Interviewer: The target is an acyl dehydratase from Chloroflexota: MCETMLGSLPALTMKITEQQLYDYADVSQDTNPLHLDKEFAETTTFGDRIAHGMLTLSLIYEMMTSQFGLDWIESGSLKVRFKGPAYIGDVIESYGKVEKWHEERNRRFIECSVGIINGRDNQEIITGTAKLQIDLLAASLNN

The starting binder is a nanobody: EVQLVESGGGVVQPGGSLRLSCVASRISFSILMMAWYRQTPGNQRDWLATITLLNGTYYADSVKGRFTVSRDNAKNTVYLQMNSLRPEDTALYYCRDLIYSYWGQGTLVTVSS

Predicted structure:
């Protein structure tokens, strides 16, 4: 259990694999050869295949779910910017921090800064803001 | 088009077990977040369990210790193993994709003697 209300959110890591790119392409129907075709991708300014942006974004969803559970699942929202690539073999790492919150009646409204750093070059590949609400009455009853 | 199809529901006595399956036609469960819900007539759907991209599992207090969510990416399938079933577990059970919010049509579980 992470500490409620304070400080940094627990970081998570994910290694990007070729299978993930195939699986995501099948689900999303995003078959852009930039993600799937090594020879094509080598001709681009990226120089190799890159992960779909939504695949990398999933790590932020995982971090928020692990920290906030059902409150995130039912009330959460993200606003993000994609800032760079992740290549097959890269290990990416999430970060997050509770920036501010306020309470109204029985709810706490929380805003977090969130993002993803690529371990290969320590560059941010996603930055953004996550918002959610905690139902303080339900949380009291469950604790 | 993405389809989620639940199966494995049926009639079982109290104390029994069932395993529900949710098959996704176009979703790889290795990169998605999936959840199980249940619904009784006249009520909202209640969240039961979630399995995440990194295989984290989360459970509602009412089912913790009795239900287990798991996945088999090769079969594009998420499971809900339900043990120690009680009459109050009688409901229509749904799987849901948490990223795109696709829902299945449900599978009925009846627990009665």
């Amino acid at each position: 259990m992470c500490e409620t209300m304070l400080g940094s959110l627990p970081a998570l890591t994910m290694k990007i694999t070729e299978q993930q790119l195939y699986d995501y392409a099948d689900v999303s129907q995003d078959t852009n050869p930039l993600h799937l075709d090594k020879e094509f991708a080598e001709t681009t300014t990226f120089g190799d295949r890159i992960a779909h942006g939504m695949l990398t974004l999933s790590l932020i969803y995982e971090m928020m779910t692990s920290q906030f559970g059902l409150d995130w699942i039912e009330s959460g929202s993200l606003k993000v910017r994609f800032k760079g690539p992740a290549y097959i073999g890269d290990v990416i790492e999430s970060y997050g921090k509770v920036e501010k919150w306020h309470e109204e009646r029985n709810r706490r409204f929380i805003e977090c800064s969130v993002g993803i750093i690529n371990g290969r070059d320590n560059q941010e590949i996603i930055t953004g803001t996550a918002k959610l609400q905690i139902d303080l009455l339900a949380a009291s009853l469950n604790n | 088009e993405v389809q989620l199809v639940e199966s494995g529901g049926g009639v079982v006595q109290p104390g029994g077990s069932l395993r529900l399956s949710c098959v996704a036609s176009r979703i790889s469960f290795s990169i998605l977040m999936m959840a199980w819900y249940r619904q009784t007539p006249g009520n909202q759907r209640d969240w039961l369990a979630t399995i995440t991209l990194l295989n984290g599992t989360y459970y509602a207090d009412s089912v913790k210790g009795r239900f287990t969510v798991s996945r088999d990416n090769a079969k594009n399938t998420v499971y809900l193993q339900m043990n120690s079933l009680r009459p109050e577990d009688t409901a229509l059970y749904y799987c849901r994709d948490l990223i795109y919010s696709y829902w299945g049509q449900g599978t009925l579980v009846t627990v009665s003697s």

Where do they meet?

Designer: On a mostly helical surface. CDR1 lies by target Asp23, Tyr24 and Val27, CDR2 surrounds target Glu62, and the framework reaches target Leu70 and Glu74. Numbering is sequential along each chain, not an antibody scheme. All structures and outcomes here are computed, not measured.

Interviewer: What happens to affinity with R26L+S30N+T52N?

Designer: Predicted affinity falls sharply. In CDR1, Arg26 only grazes the target and Ser30 hydrogen-bonds to target Asp23, while CDR2's Thr52 bonds to target Glu62. The variant cannot be placed reliably. Disturbing those bonds may matter, but no single change can be blamed.

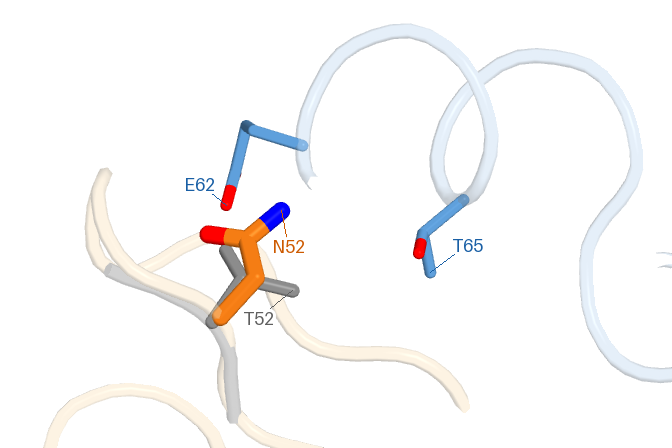
T52N laid onto the earlier pose, with the old side chain gray, the new one orange, and target Glu62 and Thr65 blue. Throughout, dashed lines are the polar contacts of just the one model drawn; only those that persist from model to model count as bonds in the text.

Interviewer: Where does R26H land relative to the running best?

Designer: On par in the predictions, so it is not kept. Histidine gives up arginine's glancing contacts, and hydrogen bonds elsewhere to target Asp23 and Glu62 disappear at little apparent cost.

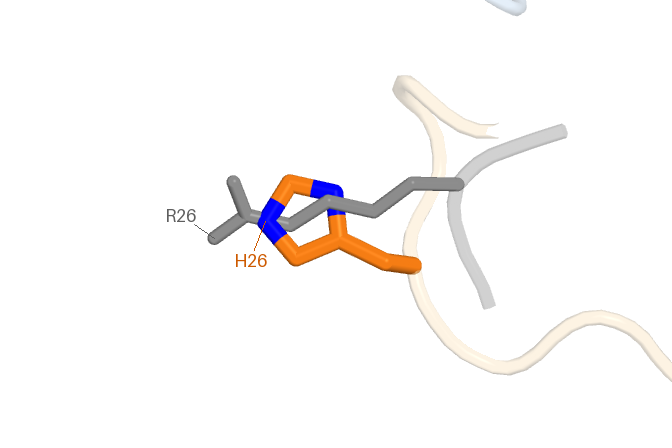
R26H, with the old binder laid onto the new pose and no target residue close enough to draw.

Interviewer: Is L54I beneficial for engaging the target?

Designer: No, it is predicted to be detrimental. CDR2's Leu54 rests against target Leu12 and Glu62, whereas the isoleucine variant has no dependable placement. Branching nearer the backbone may fit poorly here.

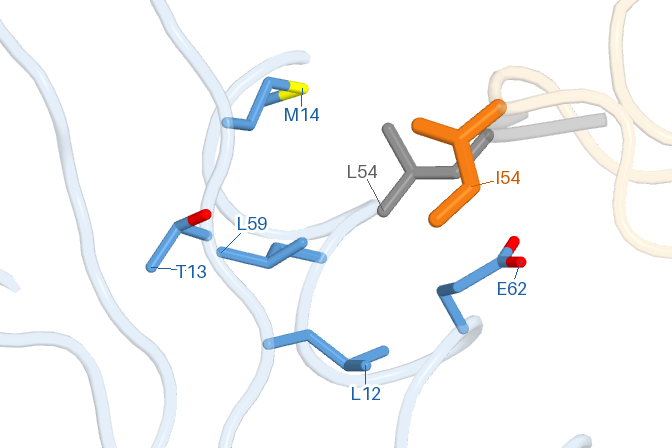
L54I laid onto the earlier pose, near target Leu12, Met14 and Glu62.

Interviewer: What does T52E do to affinity?

Designer: Modelled affinity drops steeply. Binder Thr52 bonds to target Glu62 and touches Thr65 beside it. The variant's pose is uncertain, but glutamate removes the hydroxyl donor and probably brings like charges together.

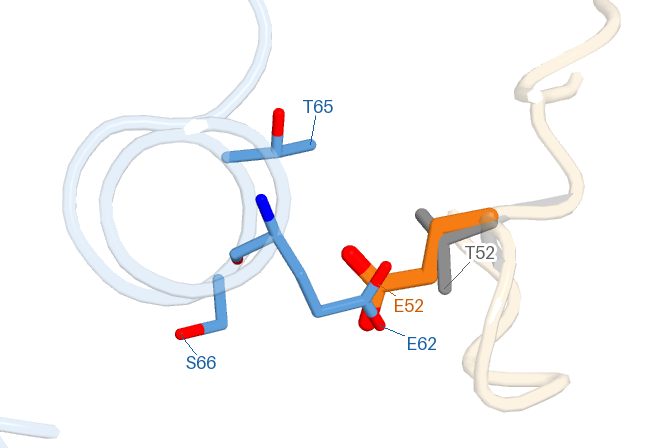
T52E laid onto the earlier pose, near target Glu62, Thr65 and Ser66.

Interviewer: Where does L54F land?

Designer: Below the running best, by prediction. Leucine's contacts with target Leu12 and Glu62 again give way to an unresolved pose. Since isoleucine also loses, shape seems to matter beyond hydrophobicity.

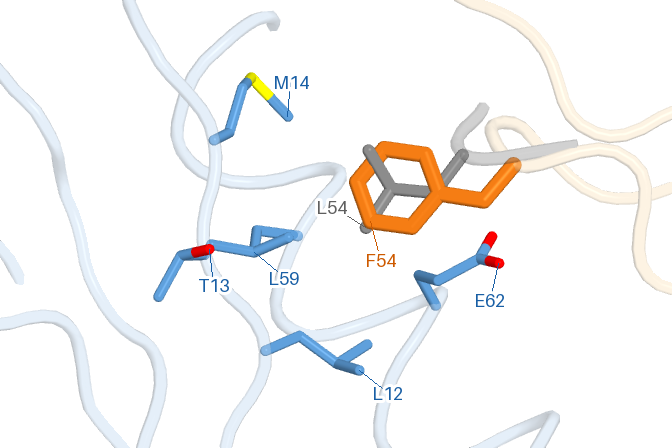
L54F with target Leu12, Met14, Leu59 and Glu62.

Interviewer: Does S30R help binding?

Designer: No, it is predicted to be inconsequential. Arginine trades serine's bond to target Asp23 for one to the target's Val27 backbone, and lies along target Ser28 and Gln29. The pose shifts, and gains apparently offset losses.

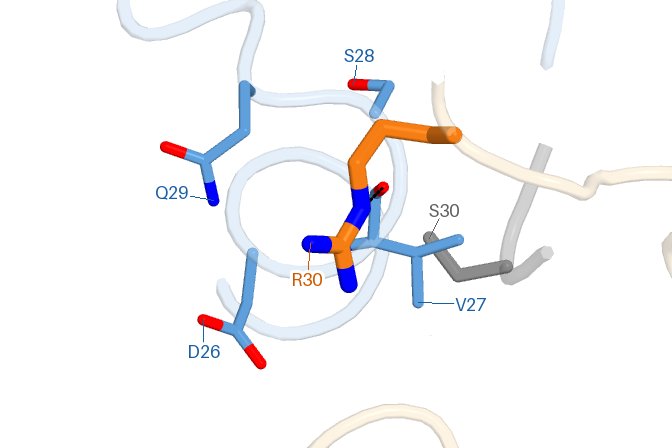
S30R, with the old binder laid onto the new pose, near target Val27, Ser28 and Gln29.

Interviewer: How does affinity respond to Y100R?

Designer: Computed affinity holds steady, so the starting design remains the running best. CDR3's Tyr100 hydrogen-bonds to target Tyr24, while arginine finds no lasting partner. The binder shifts and its Leu32 meets that tyrosine, perhaps compensating.

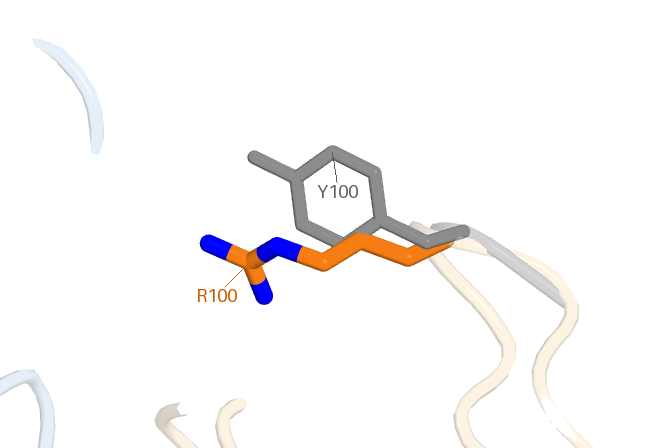
Y100R, with the old binder laid onto the new pose and no target residue close enough to draw.

Interviewer: How does G56N compare with the running best?

Designer: It is predicted above it and is carried forward. In CDR2, glycine only skims target Glu62. Asparagine adds an amide that rests against it and donates a hydrogen bond, a plausible source of the gain. The pose also shifts, separating binder Ser28 from target Asp23.

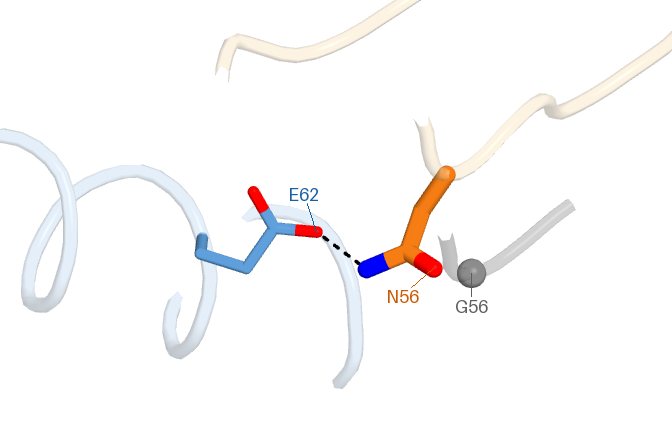
G56N with target Glu62.

Interviewer: Is S28G+L32Y beneficial?

Designer: No, its predicted effect is negligible, and it is set aside. In CDR1, Gly28 turns a faint contact with target Ser28 into a hydrogen bond between backbones. Tyr32 keeps leucine's contact with target Tyr24 but exchanges target Met54 for Leu55.

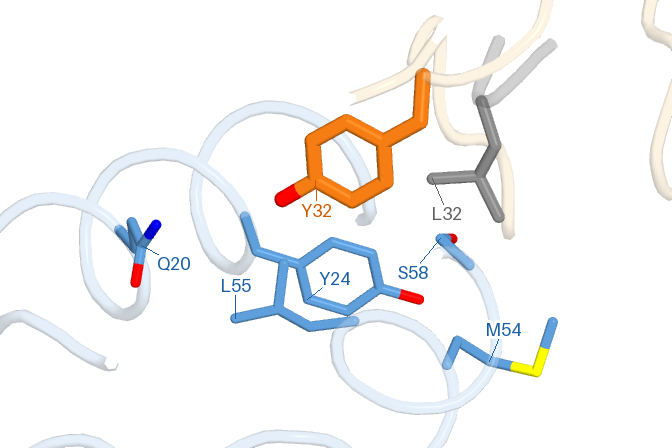
L32Y with target Tyr24, Met54 and Leu55.

Interviewer: What happens to affinity with S28G+S30I+L98V?

Designer: Predicted affinity rises, and all three are kept. Binder positions 28 and 30 stay by target Ser28, and CDR3's Val98 touches target Ile73 as leucine does. Binder Arg96 gains a bond to that isoleucine's backbone. The smaller valine may allow a closer approach, but this step isolates no change.

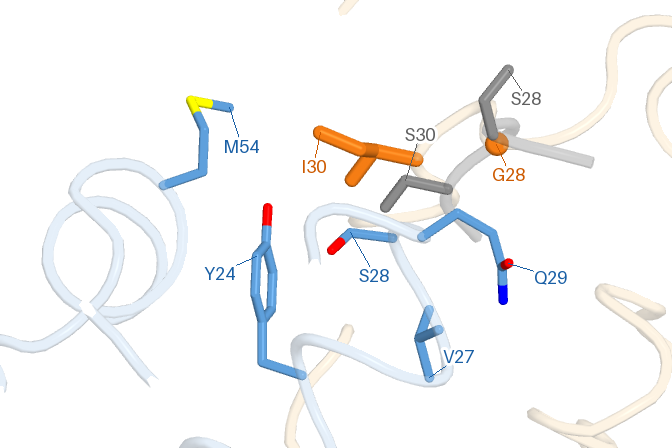
S30I and S28G with target Tyr24, Val27, Ser28 and Gln29.

Interviewer: Where does L54V+Y100K land?

Designer: Far below the running best in the predictions. Binder Leu54 leans on target Glu62 and binder Tyr100 brushes target Met54, but the variant has no trustworthy pose. Valine branches like isoleucine and may share its problem, though lysine could contribute.

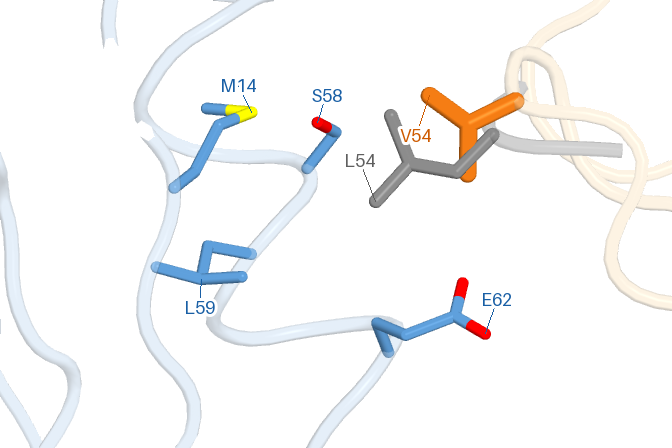
L54V laid onto the earlier pose, near target Met14, Ser58, Leu59 and Glu62.

Interviewer: Does G28R+I99H improve engagement?

Designer: No, it is expected to weaken it. Binder Arg28, like glycine, hardly reaches the target. In CDR3, His99 keeps isoleucine's contact with target Tyr61 and adds a hydrogen bond. These contacts don't explain the loss.

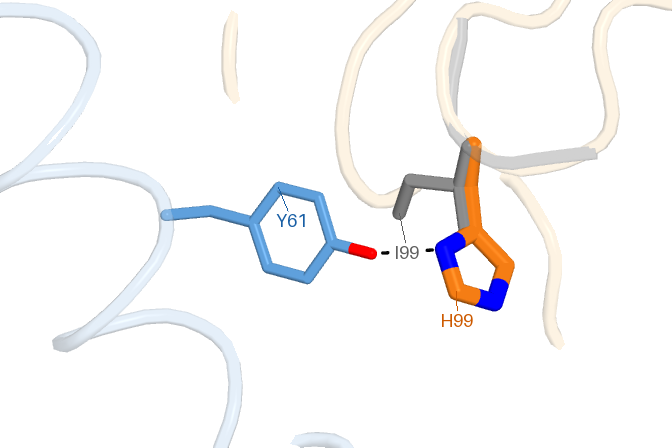
I99H with target Tyr61.

Interviewer: What does G28S+N56R do to affinity?

Designer: Computed affinity falls. Binder position 28 stays marginal, while Arg56 replaces asparagine's hydrogen bond to target Glu62 with a salt bridge. Immobilizing a long, charged side chain may cost more than it returns, or losing glycine may hurt.

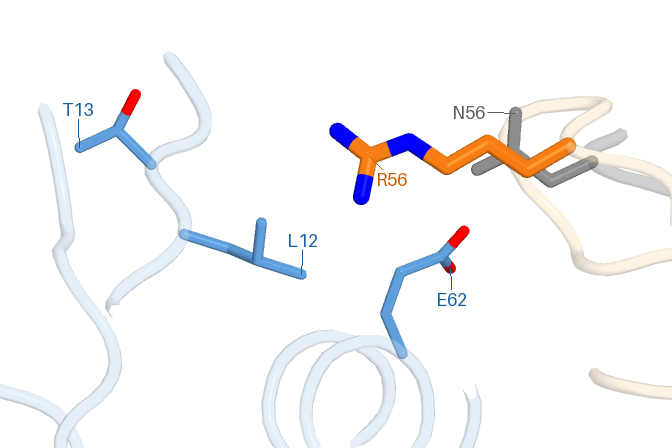
N56R with target Leu12, Thr13 and Glu62.

Interviewer: Where does L53P stand against the running best?

Designer: Above it, as modelled, so it is adopted. Proline sits against target Ser58 just as leucine does. Elsewhere, binder Thr52 gains contact with target Thr65, and binder Ile99 and Tyr100 with target Met54. Proline may stiffen CDR2 in a suitable shape.

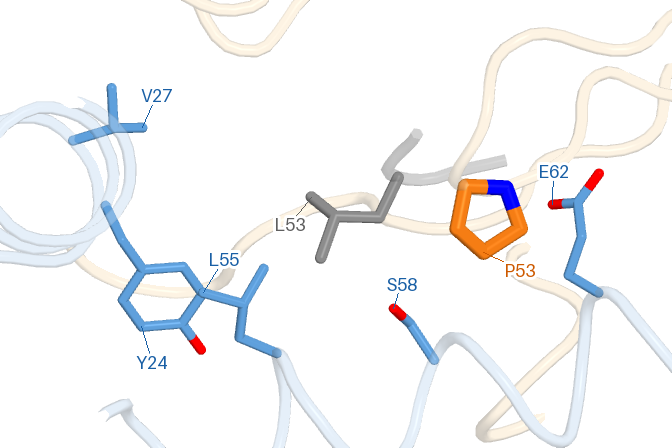
L53P with target Tyr24, Leu55, Ser58 and Glu62.

Interviewer: Is P53F+L54F beneficial?

Designer: No, it is predicted to be detrimental. Binder Phe53 adds contact with target Leu55, and Phe54 with target Met14 and Leu59, but position 54's backbone bond to target Glu62 disappears. The added bulk may distort the loop, consistent with L54F alone.

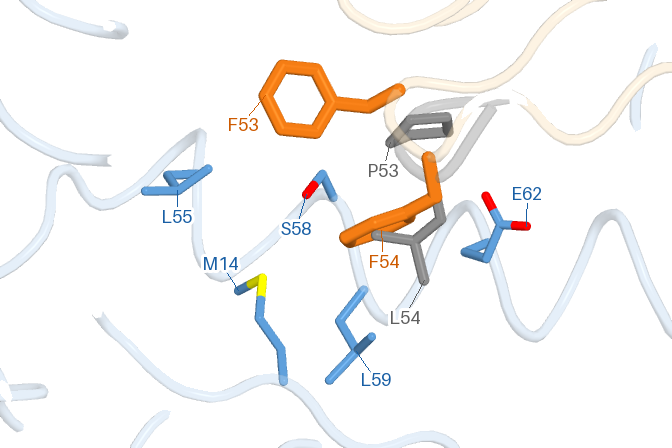
P53F and L54F with target Met14, Leu55, Leu59 and Glu62.

Interviewer: What happens to affinity with L32Y+M34A?

Designer: Predicted affinity rises, and both are retained. Binder Leu32 touches target Met54, whereas tyrosine's broad ring also covers target Leu55 and Ser58. Binder Gly28 gains a backbone bond to target Ser28, and binder Arg96 a salt bridge to target Glu74. Position 34 has no stable target contact either way, though alanine might let CDR1 resettle. L32Y also appears in an earlier neutral pair, so it cannot take sole credit.

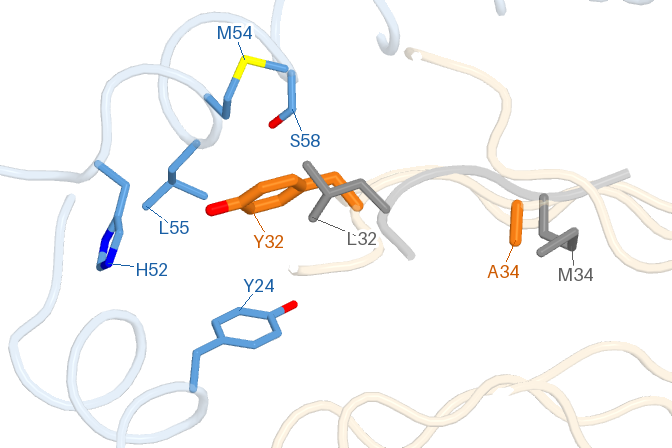
L32Y and M34A with target Tyr24, Met54, Leu55 and Ser58.

Interviewer: Which design is best overall?

Designer: The one carrying S28G+S30I+L32Y+M34A+L53P+G56N+L98V, predicted to bind far better than the start, with a confidently modelled interface: EVQLVESGGGVVQPGGSLRLSCVASRIGFIIYMAAWYRQTPGNQRDWLATITPLNNTYYADSVKGRFTVSRDNAKNTVYLQMNSLRPEDTALYYCRDVIYSYWGQGTLVTVSS

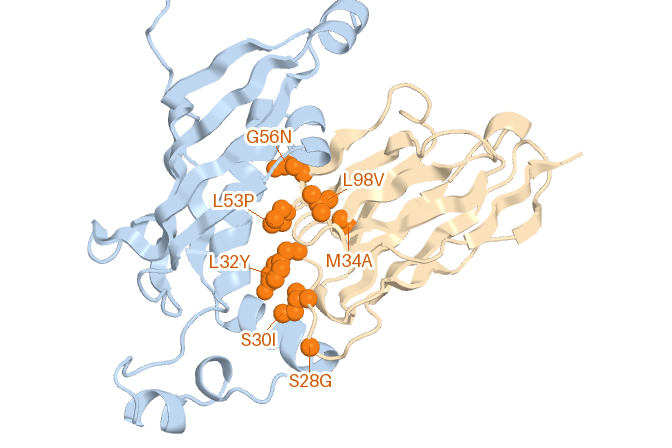
The final complex, with the target pale blue, the binder pale orange and the changed side chains as orange spheres.

Interviewer: What does this target want from a binder?

Designer: The predictions favor a CDR2 that surrounds target Glu62 with neutral hydrogen-bond donors: Thr52, Asn56 and the backbone of Leu54, next to a rigid Pro53. Only Asn56 and Pro53 show gains as single changes.

The other preferences come from combined changes and modelled contacts. In CDR1, they are a small Gly28, a hydrophobic Ile30 against target Tyr24, and an aromatic Tyr32 over target Met54 and Leu55, paired with Ala34. In CDR3, nonpolar Val98 and Ile99 meet target Ile73 and Tyr61 respectively, while Arg96 joins framework Tyr37 in holding target Glu74.

The predictions argue against an acid at binder position 52 and against beta-branched or aromatic replacements for Leu54. They also show that an extra hydrogen bond or salt bridge does not by itself make a better design.